Shaping a nanobody against a Pseudomonas DUF2591 protein

The surface our nanobody covers is a patchwork of helices and loops on a DUF2591 domain-containing protein from Pseudomonas, mixing aromatic rings, acidic side chains and exposed backbone. Every structure and binding outcome here is computed, and none is measured.

The target sequence: MMRYQTVELNDLEGWWLDYVIAGEVCEYGTNVSWRPGGYGADLTISVRKGPWKKFSPSTLWADAGPLIEEFRISLKHFDQGGWEASLESGESFTHHFPLIAAMKVLAMSKDKDGFQIQMYS

The starting nanobody: EVQLVESGGGLVQPGGSLRLSCAASGRTISSYNMGWFRQAPGQEREFVALIRRYRGRTDYSDSAKGRFTISRDNAKNTVYLQMNSLKPEDTGVYFCAAGRSVFSEFGYWGQGTQVTVSS

A model of the two together, with the target as the first chain:
Amino acid sequence: MMRYQTVELNDLEGWWLDYVIAGEVCEYGTNVSWRPGGYGADLTISVRKGPWKKFSPSTLWADAGPLIEEFRISLKHFDQGGWEASLESGESFTHHFPLIAAMKVLAMSKDKDGFQIQMYS
Amino acid sequence: EVQLVESGGGLVQPGGSLRLSCAASGRTISSYNMGWFRQAPGQEREFVALIRRYRGRTDYSDSAKGRFTISRDNAKNTVYLQMNSLKPEDTGVYFCAAGRSVFSEFGYWGQGTQVTVSS
């Protein structure tokens, strides 16, 4: 049985946030891998045994943009330098970085059980 | 602990339709990714359809695309598989499955319901 760590929304950072988003948006059968990096792991994915590619919607606009468009995520800048991301359904999340706000609001759940992150075996 | 019970299987002619139901108890399905798998005799269990807990995004196997539709009714705690344009190769036992992890195998399975497509 694989090991999992339960993580709350406020604690989703770096590749953990990208991991949760990948699970919500990638095709069934997508493989995922990660390796240590300078500020955490790099998350990579392979769709149907295709080439491995980096997936970092929390930091890369090229990865986030299609998701922002698909899910109609609104972004609003505040004078204090923060960003609010919101969905048409009414959820919102505020963060200093706009892509983190966007991916956090996309990951939001009313479920109190948190997010399960696959750990090394 | 979530318990899953499938129903709606049966014998149908090629070109026909069936609607499978998966009634869940113990926990609400809103907390799970829900899927349908099938298994023919002598073959490995294969993926048919998935509906994700967030935003209801769906995936289908190549053989199911365009013919099958997965849906869920959170109020009835039930997942459905609408199967149209059925073919003999769709014959098998159909299993409902539930999972919480974004990339893990499904952890909870029903007993299965038999679907037979033959003239």

Numbering runs sequentially along each chain, without an antibody scheme. At the outset, the binder's framework meets target Tyr28, its CDR2 loop reaches target Glu24 and Glu70, and its CDR3 lies against target Tyr19 and Gly23. Replacements are always in the binder, and each candidate is built on the current lead and compared with it.

We begin in CDR2, where the Tyr54His variant is predicted to be a stronger binder than the start. Tyrosine lay against target Glu24 and Ser109. In a shifted pose, histidine meets target Phe71 and Leu106 and hydrogen-bonds to the latter's backbone, while binder Arg53 gains backbone bonds nearby. The smaller ring may let the loop settle differently. This becomes the current lead.

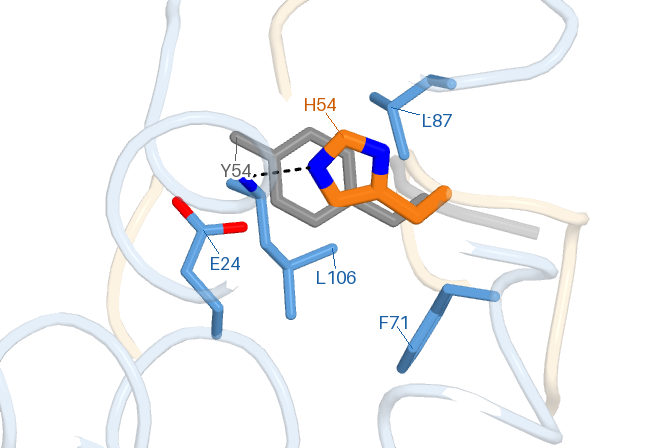
Tyr54His near target Glu24, Phe71 and Leu106, with the old side chain gray and overlaid on the new pose, the new one orange and target residues blue. In every panel, a dashed line is a polar contact in that particular model; some don't hold up in repeat predictions, and the text doesn't count them.

With His54Gln, Arg100Ser, Ser101Tyr and Val102Ile, predicted binding weakens sharply. The pose moves, and glutamine trades target Phe71 and Leu106 for Glu24 and Ser109. Serine loses arginine's salt bridge to target Asp111, and isoleucine loses valine's backbone bond to target Gly23, though tyrosine reaches target Gln116. We cannot divide the blame.

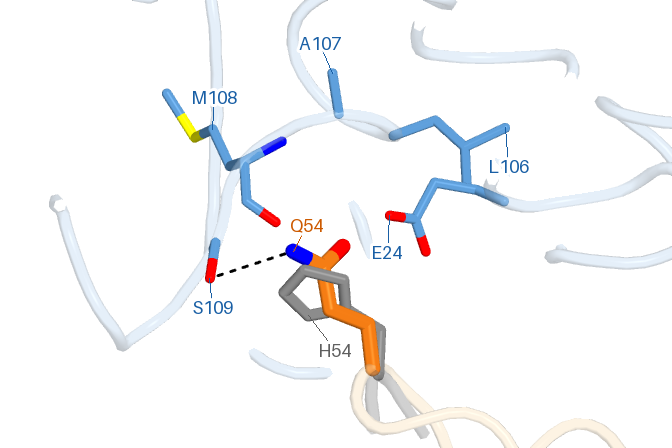
His54Gln near target Glu24, Leu106 and Ser109, with the old binder overlaid on the new pose.

If the binder takes on Ser104Glu in CDR3, its engagement is expected to be preserved. Both side chains rest against target Tyr4, and the charge finds no evident partner. The lead stands.

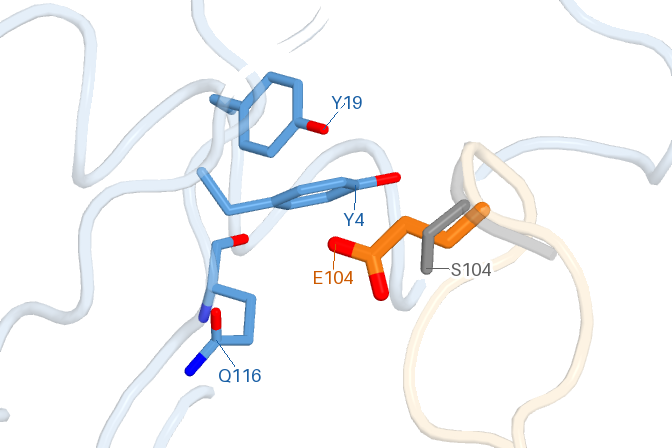
Ser104Glu beside target Tyr4, Tyr19 and Gln116.

Next comes Phe103Ile, predicted to be tighter than the current lead. Isoleucine keeps phenylalanine's contacts with target Tyr19, Ala22, Gly23 and Val32, giving up Thr30. No new contact explains the gain, though a compact branched chain may fit this largely hydrophobic patch more easily. We carry it forward.

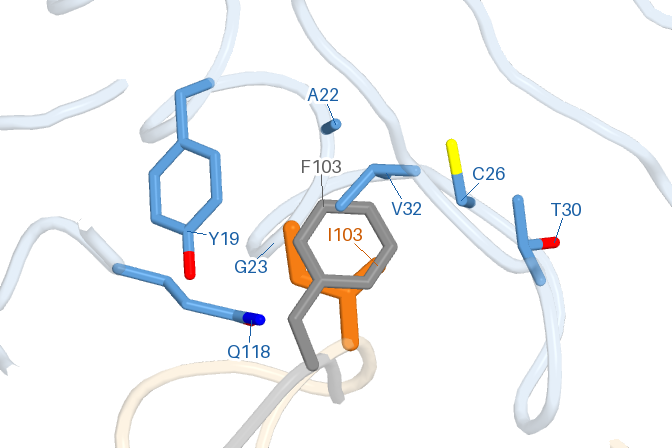
Phe103Ile among target Tyr19, Ala22, Gly23 and Val32.

The Val102Asn variant is modelled as a weaker binder. Valine sat against target Gly23 and Cys26, with a backbone bond to Gly23. Asparagine only grazes the surface, and losing that anchor probably accounts for the decline.

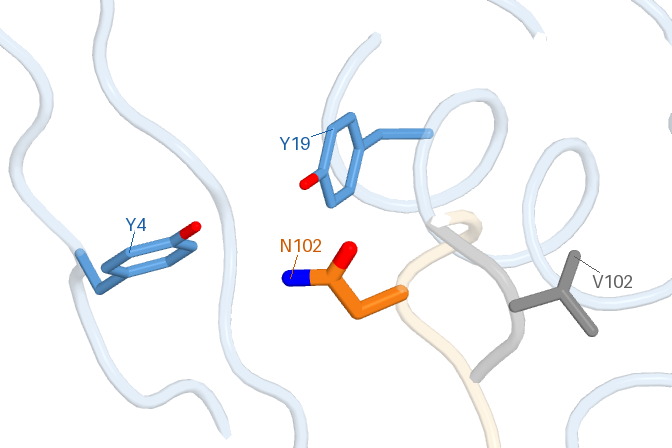
Val102Asn with target Tyr4 and Tyr19, the old binder overlaid on the new pose.

With Ser101Asp, computed binding falls steeply. Both residues merely brush target Gly23, so contacts do not explain it. Repulsion from nearby target Glu24 is one possibility.

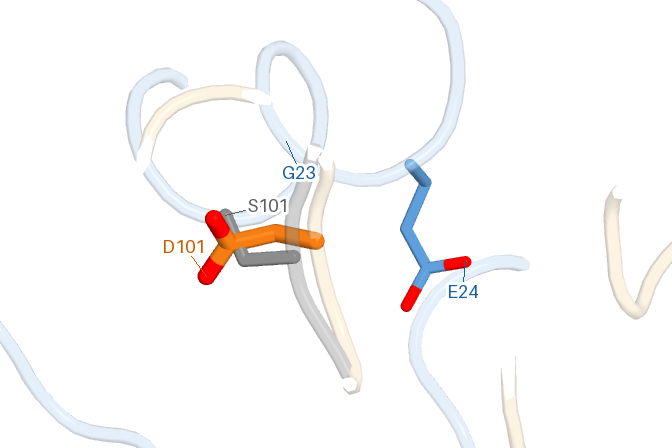
Ser101Asp near target Gly23 and Glu24.

If the binder takes on Asn33His, Gly99Ile, Ser104Glu and Phe106Pro, the prediction is enhanced engagement. In CDR1, histidine hydrogen-bonds to target Glu24, where asparagine made little contact. Isoleucine reaches target Tyr28, which glycine did not, and proline maintains phenylalanine's contact with that ring. Glutamate now hydrogen-bonds to target Tyr19. The credit belongs to the group, and all four enter the current lead.

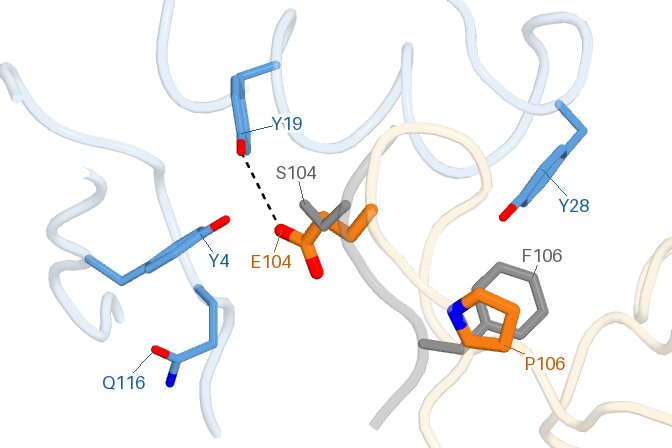
Ser104Glu and Phe106Pro with target Tyr4, Tyr19 and Tyr28.

Consider His54Leu, Arg100Lys, Val102Asn and Glu105Pro, predicted to be indistinguishable from the current lead. Leucine keeps target Phe71 but loses Leu106. Lysine pairs with target Asp113, whereas arginine sat near the like-charged Lys112, and position 105 stays peripheral. This time asparagine preserves the backbone bonds, now to target Gly23 and Gly29, so its effect seems to depend on its surroundings. Gains and losses may cancel, and the lead stays.

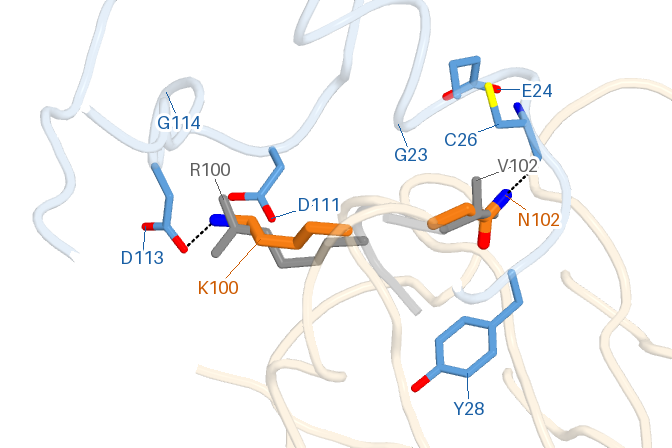
Val102Asn and Arg100Lys with target Gly23, Cys26, Tyr28 and Asp113.

The Glu105Leu variant is no different in predicted binding. Charged or hydrophobic, this side chain only skims target Tyr28, and we leave it as it was.

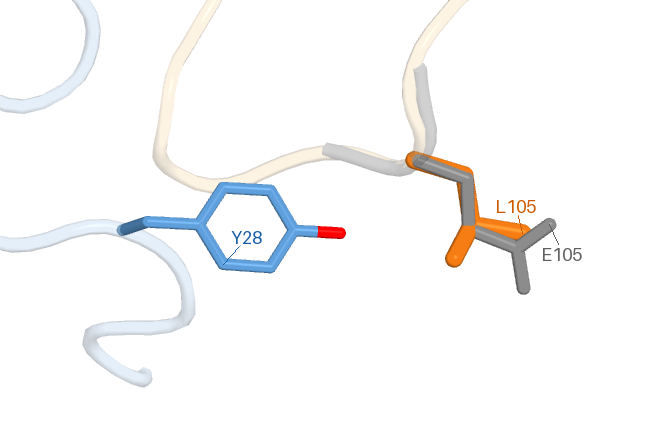
Glu105Leu beside target Tyr28.

With Gly56Trp, Ser101Glu, Ile103Phe and Glu104Asp, modelled binding weakens greatly. Tryptophan adds contact with target Phe71 and Leu87, and phenylalanine covers the same patch as isoleucine. The shorter aspartate bonds to target Tyr4 instead of Tyr19, while position 101 remains marginal. An acid at 101 and a ring at 103 each fared worse when compared alone, making both suspects.

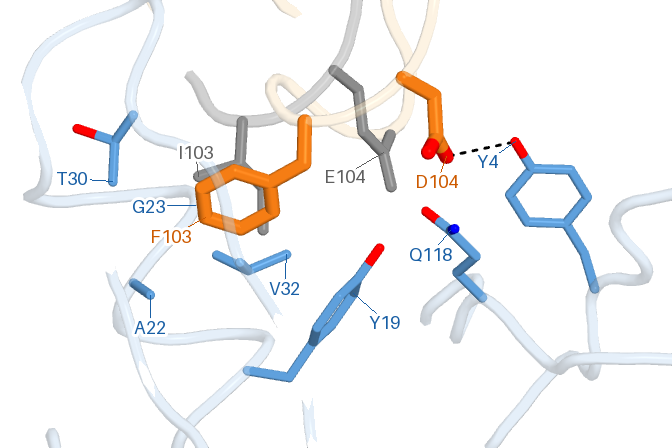
Ile103Phe and Glu104Asp with target Tyr4, Tyr19, Ala22 and Val32.

If the binder takes on Ser31Leu, Arg52Thr, Arg57Lys and Ser101Thr, engagement is expected to be severely impaired. Leucine cannot keep serine's hydrogen bond to target Asp111. Threonine at 52 loses arginine's bonds to the target backbone from Glu24 to Cys26, and lysine retains the salt bridge to target Glu70 but drops the Val25 bond. Arginine's broad, hydrogen-donating tip probably suits these carbonyls, and new contact between Thr101 and target Gly23 does not compensate.

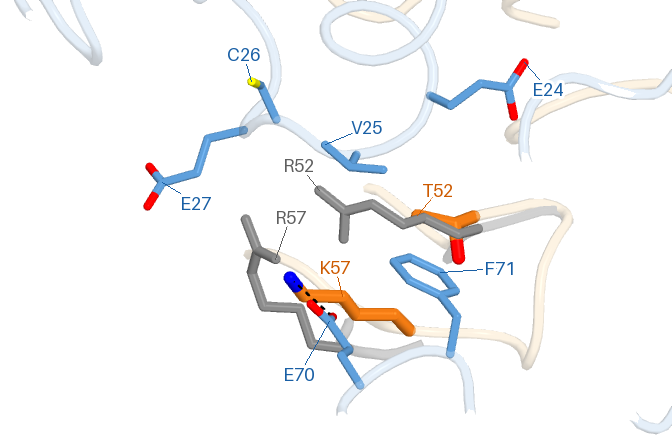
Arg57Lys and Arg52Thr with target Glu24, Val25, Cys26 and Glu70.

Now Ile103Tyr, predicted to be much looser than the current lead. Tyrosine keeps most of isoleucine's contacts and adds a bond to the backbone of target Tyr19. Yet binder Glu104 and Pro106 lose their partners, suggesting that the larger ring displaces the loop.

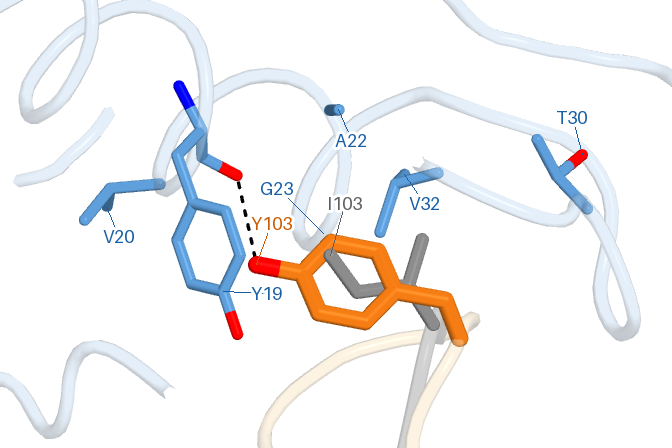
Ile103Tyr among target Tyr19, Ala22, Gly23 and Val32.

The variant with Arg53Gln, Arg55Ser, Gly56Phe and Val102Ser is computed to be a far weaker binder. Glutamine gives up the salt bridge to target Glu24 and the backbone bonds from Leu106 to Met108. The pose shifts, with Ser55 leaving target Glu88 for Glu24 and Phe56 meeting target Lys110. Ser102 loses its backbone bonds, so several anchors go at once.

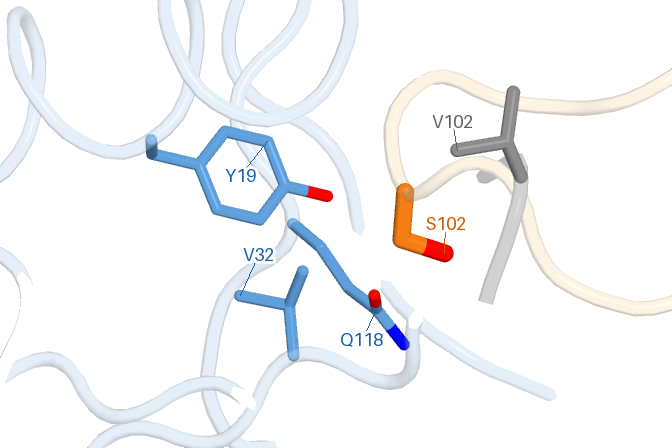
Val102Ser with target Tyr19, Val32 and Gln118, the old binder overlaid on the new pose.

With Tyr32Phe, Arg53Phe, Arg100His and Ser101Thr, predicted binding drops a long way. Phe53 lies against target Ser109 and Lys110 but cannot supply arginine's charge or hydrogen bonds. Phe32 hardly engages, His100 makes a backbone bond to target Lys110, and Thr101 meets target Gly23. Losing Arg53 is a plausible cause, though it is not isolated.

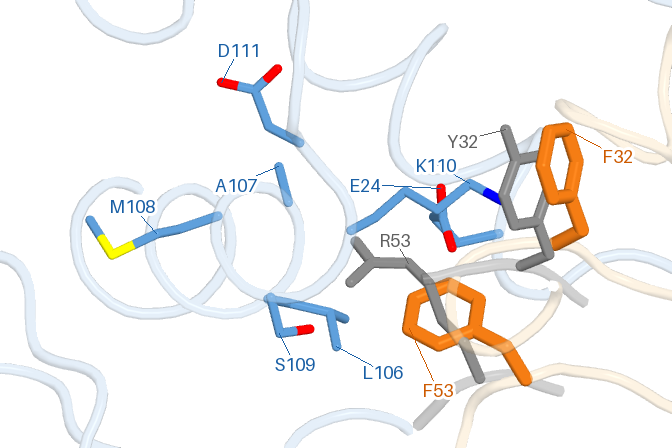
Arg53Phe and Tyr32Phe with target Glu24, Leu106, Ser109 and Lys110.

If the binder takes on Arg53Trp, Asp59Asn, Arg100Tyr and Glu104Val, modelled engagement is heavily impaired. Tryptophan hydrogen-bonds to target Glu24 but loses arginine's salt bridge and backbone bonds. Valine forfeits the bond to target Tyr19, and position 59 slips out of contact. New bonds from Tyr100 to target Lys110 and Asp111 evidently fall short.

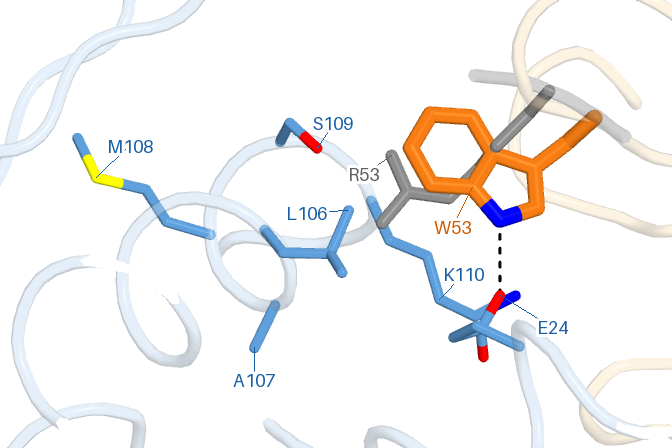
Arg53Trp with target Glu24, Leu106, Ser109 and Lys110.

Take Val102Pro, predicted to be far looser than the current lead. Proline keeps the backbone bond to target Gly29 but loses the one to Gly23, along with contact at Cys26 and Glu27. Its lack of a backbone amide hydrogen is a likely reason.

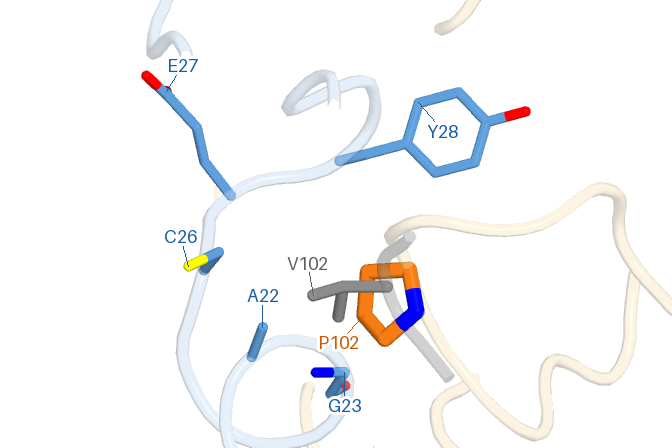
Val102Pro beside target Gly23, Cys26 and Tyr28.

The best design therefore carries Asn33His, Tyr54His, Gly99Ile, Phe103Ile, Ser104Glu and Phe106Pro. It is predicted to bind far better than the start, with a confidently modelled interface.

Its sequence: EVQLVESGGGLVQPGGSLRLSCAASGRTISSYHMGWFRQAPGQEREFVALIRRHRGRTDYSDSAKGRFTISRDNAKNTVYLQMNSLKPEDTGVYFCAAIRSVIEEPGYWGQGTQVTVSS

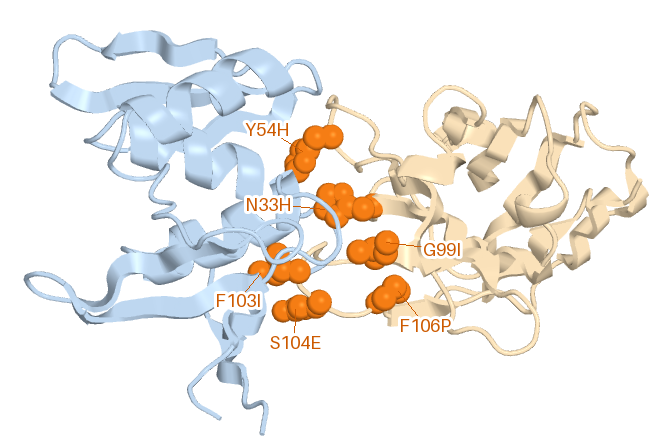
The final complex, target pale blue and binder pale orange, with side chains changed from the start as orange spheres.

So what does this target want? In CDR2, the predictions favor arginines at 52, 53 and 57, serving the target's exposed backbone and its Glu24 and Glu70, although these were only replaced in groups. They prefer histidine to tyrosine at 54, beside target Phe71 and Leu106. In CDR3, they favor a compact hydrophobe at 103 and a residue at 102, such as valine, that preserves backbone pairing with target Gly23 and Gly29.

As a set, they also favor binder His33 and Glu104 as hydrogen-bond partners for target Glu24 and Tyr19, with Ile99 and Pro106 joining the framework around target Tyr28. Binder position 105 looks tolerant. What they steer us away from is an acid at 101, proline at 102, an aromatic ring at 103, and combinations that remove Arg52 or Arg53.